A threonine on one of the target's strands lay at the heart of this site, pairing through its backbone with the binder's CDR3 loop. The target was a bacterial HicB-like antitoxin domain-containing protein, and the binder was a 125-residue nanobody. All structures and binding effects described here were model predictions, and experiments might show otherwise.

Target sequence: MKTFRYPIVIEKAKYNYAAYCPDFPGCVATAKTIEEVQQQLTEALISHLENLKASNQPIPATKSQLGYIDIQIEIPAS

Starting nanobody: QVQLVESGGGSVQAGGSLRLSCAASGRTISDFIFAWFRQAPGKERENVAVIRADGGRTYYAESVKGRFTISRDNAKNTVYLQMNSLKPEDTAVYYCAAKDSIIPGKLGPNHADYWGQGTQVTVSS

Residues were numbered sequentially along each chain, without an antibody numbering scheme. Mutations were always in the binder, and target residues are marked as such. Each candidate was built on and compared with the baseline, the best design up to that point.

## Candidate 1: R57M+I102H

R57 in CDR2 formed a salt bridge with target E11, while I102 in CDR3 rested against target Y15 and hydrogen-bonded through its backbone to target N16. In the R57M+I102H variant, predicted recognition was poorer, and the baseline stood. No reliable pose emerged. Methionine cannot form the salt bridge and histidine is more polar than isoleucine, so either mutation could have been responsible.

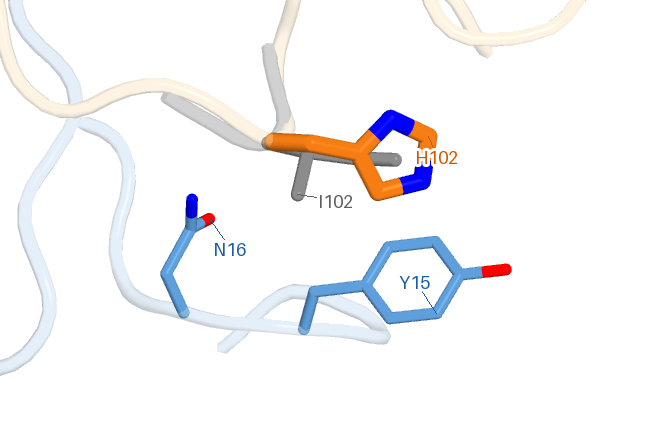
I102H beside target Y15 and N16, with the old side chain gray, the new one orange and target residues blue. Each close-up shows one of several predicted models, with close polar atoms joined by dashes; the text follows the consensus of the predictions, so the two can differ.

## Candidate 2: R52K+G105Y

R52 in CDR2 also paired with target E11, and G105 in CDR3 shared a backbone hydrogen bond with target T30. Should both mutations be made, recognition was expected to deteriorate, so neither was kept. The binder could not be placed with confidence. Lysine preserves the charge with less reach, while tyrosine may have crowded the closely paired backbones.

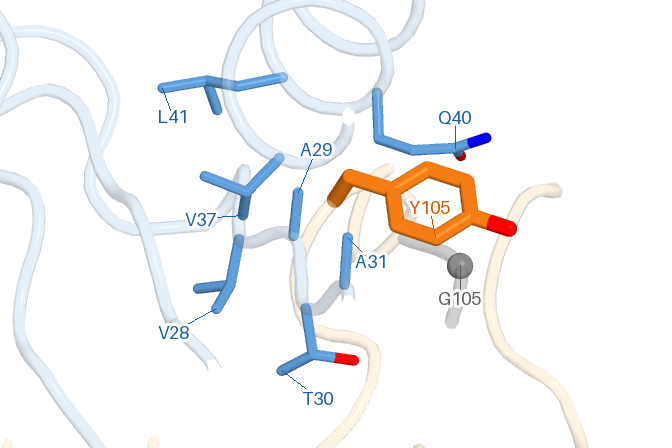
G105Y overlaid on the earlier pose, near target V28 to A31, V37, Q40 and L41.

## Candidate 3: I102K+G105K

These mutations put lysines at the contacts of I102 with target Y15 and N16 and of G105 with target T30. The predicted effect on affinity was detrimental, and the baseline was unchanged. The pose was again uncertain. Long, charged side chains plausibly suited neither an aromatic contact nor a tight backbone pairing.

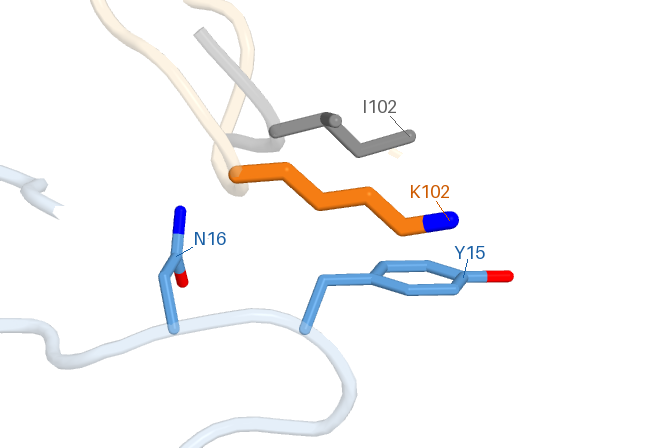
I102K overlaid on the earlier pose, beside target Y15 and N16.

## Candidate 4: G108S

G108 in CDR3 only grazed target G26. In the G108S variant, modelled recognition was better, and it became the baseline. S108 packed against target C27, and framework E44 added packing against target S55, although binder K106 lost its hydrogen bond to target Q40. A small side chain probably filled unused space and may have steadied the loop.

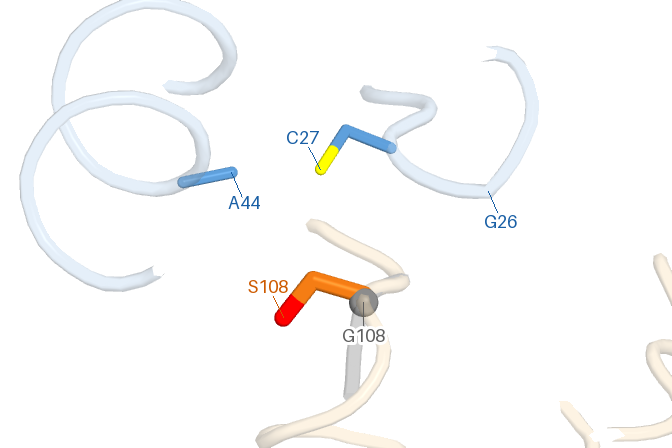
G108S with target G26, C27 and A44.

## Candidate 5: I33P+G105A

I33 in CDR1 lightly brushed target V28 and T30, next to the backbone bond made by G105. With both mutations, recognition was predicted to deteriorate sharply, and the candidate was dropped. No dependable pose was found. Even a methyl group may have been too much at position 105, but proline could equally have distorted CDR1.

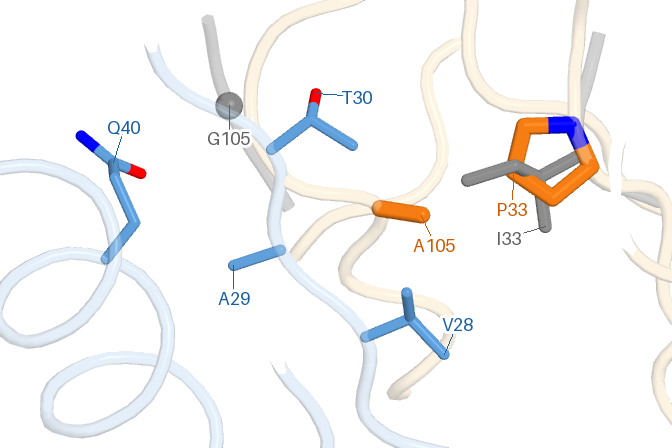
G105A and I33P overlaid on the earlier pose, with target V28, A29, T30 and Q40.

## Candidate 6: I102L+P104S

In CDR3, I102 lay against target Y15 and P104 against target A31. The computed effect on affinity was beneficial, and both mutations entered the baseline. Both packing contacts survived, and S104 added a hydrogen bond to target E36. A hydroxyl suits a neighbouring carboxylate, and leucine may have fitted the tyrosine ring better, but this comparison could not divide the credit.

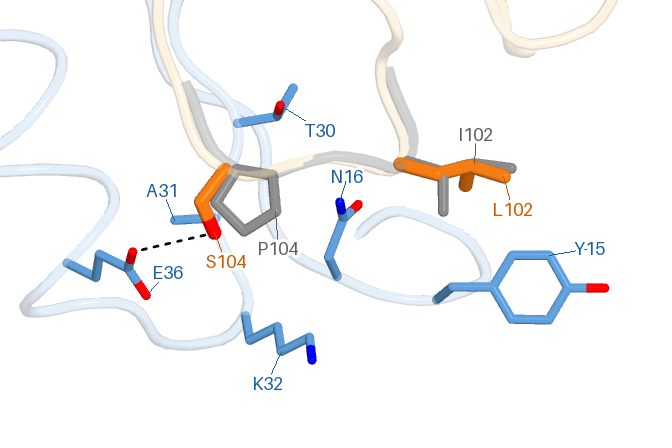
P104S and I102L with target Y15, N16, T30, A31, K32 and E36.

## Candidate 7: Y59W+P109L

Y59 in CDR2 packed against target Y20, while P109 in CDR3 skimmed target G26, C27 and H48. In this variant, predicted recognition was poorer, and the baseline was retained. W59 lay against target P25 and G26 instead, and L109 reached target N51. Binder K106 regained its bond to target Q40, and S108 met target A44. Losing the aromatic contact or proline's rigidity may have outweighed these additions.

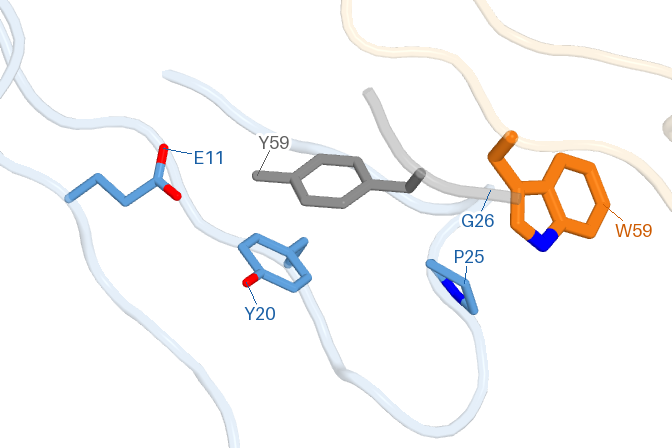
Y59W with target E11, Y20, P25 and G26.

## Candidate 8: S101L

S101 in CDR3 made backbone hydrogen bonds to target N16 and T30. Should it become leucine, recognition was expected to deteriorate, so serine stayed. L101 held only the bond to target N16. Binder K99, G105 and L107 gained contacts with target T30 or V28, but E44 lost its hydrogen bond to target S55, R57 its salt bridge to target E11, and Y59 its packing on target Y20. The added bulk appeared to shift the whole binder.

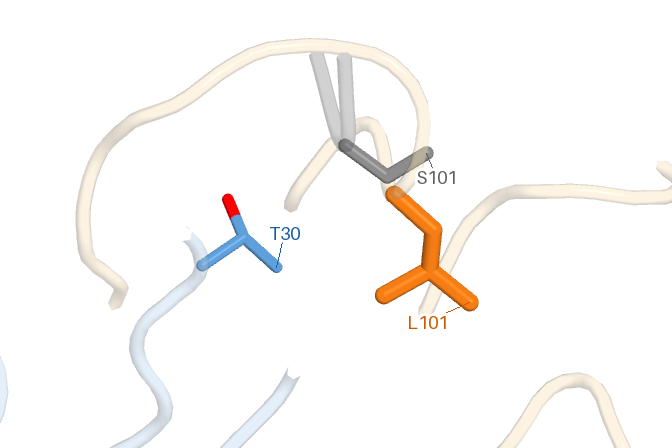
S101L beside target T30.

## Candidate 9: S101E+L107G

S101 bonded to target N16 and T30, and L107 in CDR3 paired its backbone with target V28. The predicted effect on affinity was strongly detrimental, and both mutations were discarded. No convincing pose remained. Glutamate may have crowded position 101, while glycine could have loosened the segment that paired with the target strand.

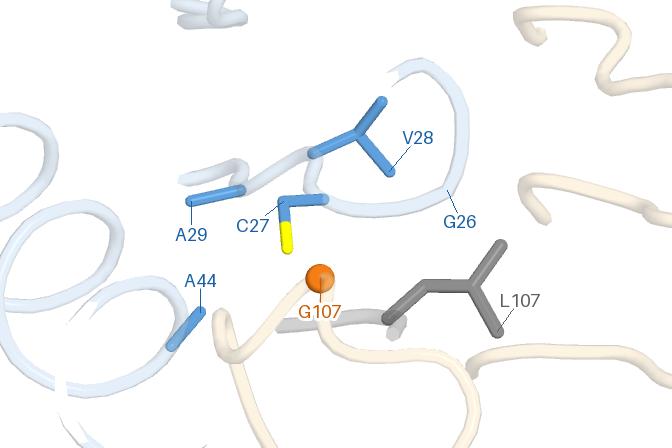
L107G with target G26 to A29 and A44.

## Candidate 10: I33N

I33 made only glancing contact with target V28 and T30. In the I33N variant, modelled recognition was poorer, and isoleucine was kept. N33 was similarly peripheral. Binder V50 gained packing on target G26 and K106 bonded to target Q40, but K99 lost its hydrogen bond to target T30. Isoleucine may therefore have helped indirectly, by supporting CDR3.

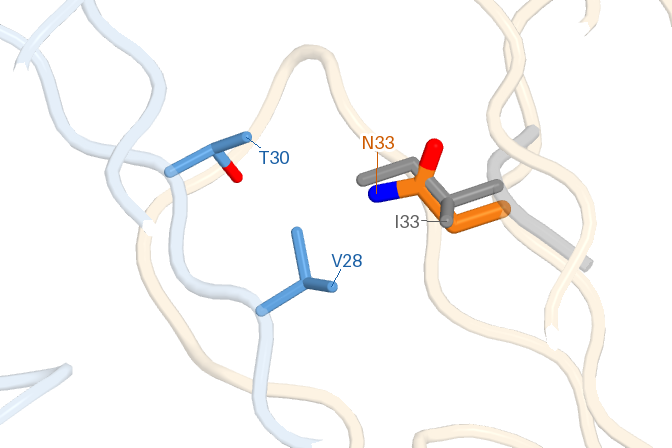
I33N near target V28 and T30.

## Candidate 11: K106Y+N110H

In CDR3, K106 packed against target E43 and A44 and formed a salt bridge with the former, while N110 hydrogen-bonded to target S47. Should both be replaced, recognition was predicted to improve, and this candidate became the baseline. Y106 spanned target A29, E43 and A44, and H110 lay against target N51. Ring packing across strand and helix apparently outweighed the lost polar bonds, though neither mutation was tested alone.

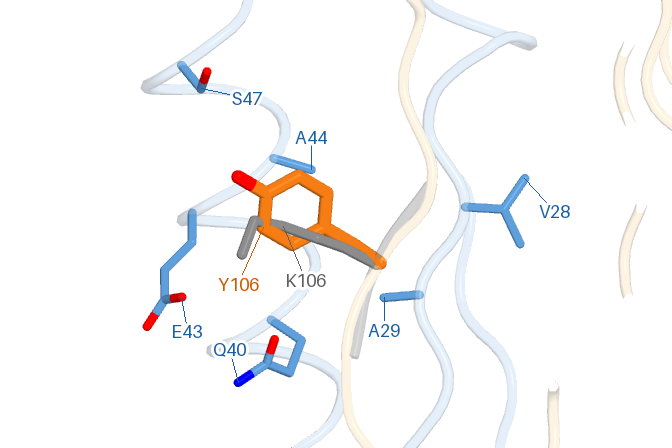
K106Y with target V28, A29, Q40, E43, A44 and S47.

## Candidate 12: Y106V+H110Y

Y106 covered target A29, E43 and A44, and H110 touched target N51. The computed effect on affinity was detrimental, leaving the baseline in place. V106 kept target A29 and A44 but exchanged E43 for Q40. Y110 contacted target H48 as well as N51, and binder S108 packed against target C27. Valine may have covered the helix too sparsely, or the larger ring at position 110 may have fitted poorly.

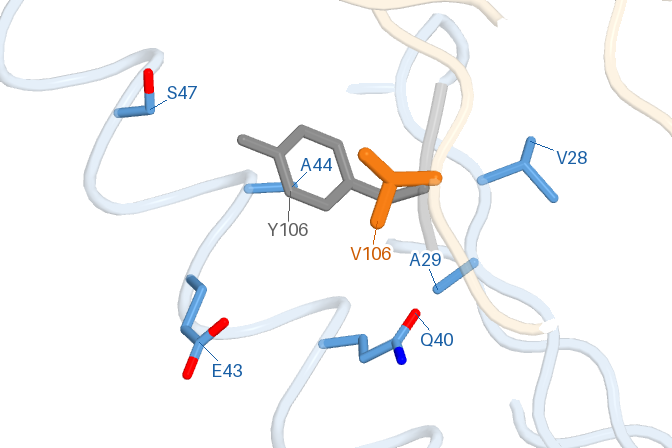
Y106V with target V28, A29, Q40, E43, A44 and S47.

## Candidate 13: V50L+L107W

V50 in CDR2 sat at the fringe of target P25, G26 and V28, and L107 paired its backbone with target V28. In this variant, predicted recognition was far poorer, and it was set aside. Both new side chains packed against target V28, and the backbone bond persisted. These contacts did not explain the drop, although crowding around that valine was possible.

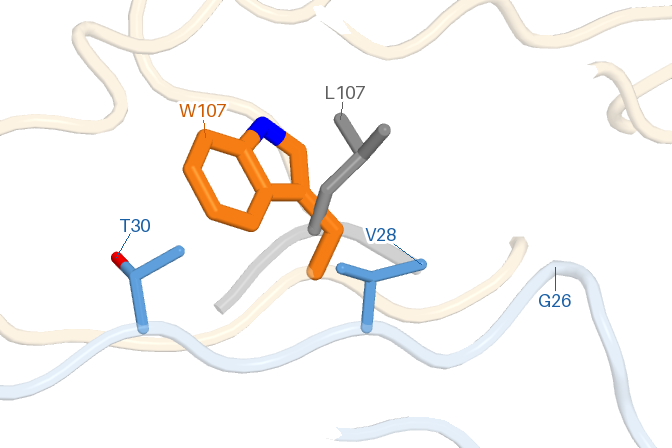
L107W with target G26, V28 and T30.

## Candidate 14: L102I

L102 rested against target Y15, and this mutation restored the starting residue. With that reversion, recognition was expected to deteriorate markedly, so leucine stayed. I102 made no stable contact with the target. Isoleucine had reached target Y15 in earlier designs, so its branching near the backbone was probably a handicap particular to the remodelled loop.

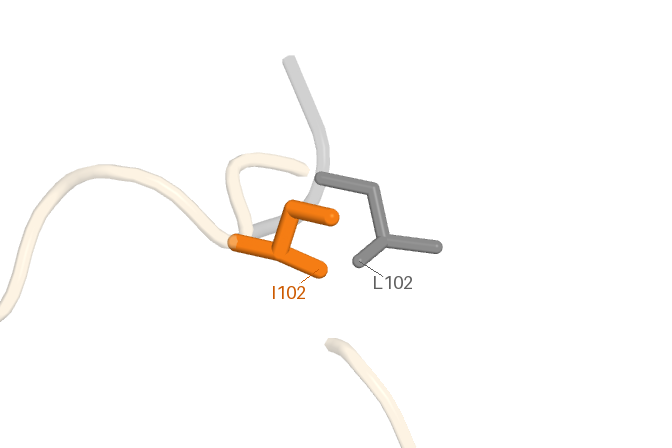
L102I with the earlier binder overlaid on the new pose, and no target residue close enough to be drawn.

## Candidate 15: S101N

S101 linked target N16 and T30 through backbone hydrogen bonds. The predicted effect of S101N on affinity was strongly detrimental, and the baseline held. The model found no trustworthy pose. Since leucine, glutamate and asparagine differ in polarity but are all larger than serine, limited space was the simplest inference.

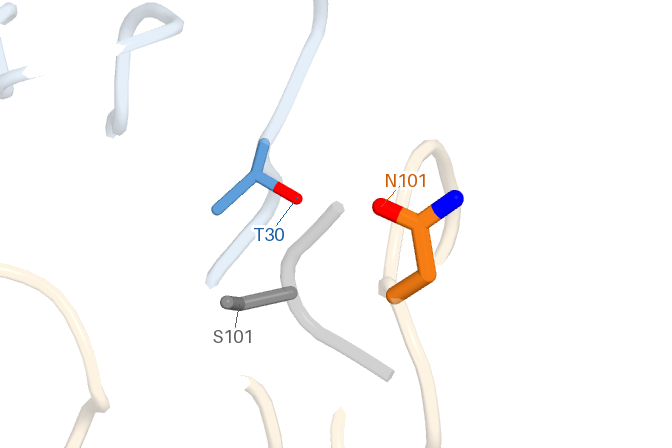
S101N beside target T30.

## Candidate 16: L102V+Y106F

L102 contacted target Y15, and Y106 lay across target A29, E43 and A44. In this variant, modelled recognition was far poorer, and neither mutation was adopted. The pose was unresolved. Valine shares isoleucine's branching and is shorter still, which made it a likely contributor, but loss of the tyrosine hydroxyl could also have mattered.

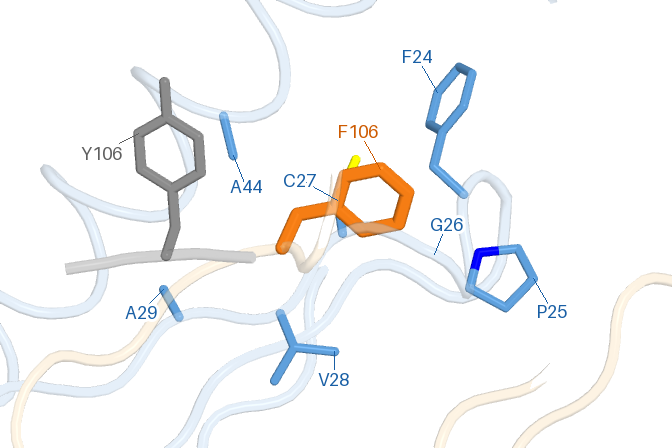
Y106F overlaid on the earlier pose, with target F24 to A29 and A44.

## Final design and the target's preferences

The best design was candidate 11, carrying I102L+P104S+K106Y+G108S+N110H. Its predicted binding was far better than that of the starting nanobody, and its modelled interface was of moderate confidence.

Final nanobody: QVQLVESGGGSVQAGGSLRLSCAASGRTISDFIFAWFRQAPGKERENVAVIRADGGRTYYAESVKGRFTISRDNAKNTVYLQMNSLKPEDTAVYYCAAKDSLISGYLSPHHADYWGQGTQVTVSS

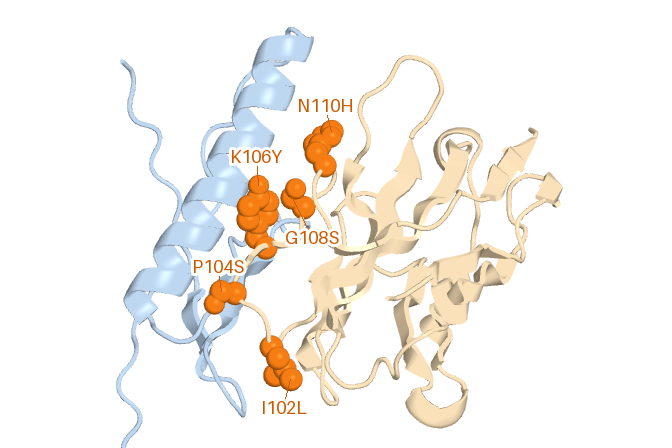
The final complex, with the target pale blue, the binder pale orange and side chains that differ from the start as orange spheres.

The predictions favored a CDR3 laid along the target strand, with the backbones of S101, I103 and G105 bonded to target T30 and that of L107 to target V28. Small residues suited this stretch: serine at 101 and 108, and probably glycine at 105, which was only ever replaced alongside another mutation. Leucine was clearly preferred to isoleucine at 102, against target Y15. Serine at 104 near target E36, tyrosine at 106 across the strand and helix, and histidine at 110 beside target N51 were each favored as part of a pair.

Around this core, the preferred design kept K99 bonded to target T30, R52 and R57 paired with target E11, Y59 against target Y20, P25 and V28, and framework E44 and N47 against target S55 and G26. The predictions argued against enlarging position 101, placing asparagine at 33, or adding bulk at 50 and 107 together, and extra contacts alone were no guide to better predicted binding.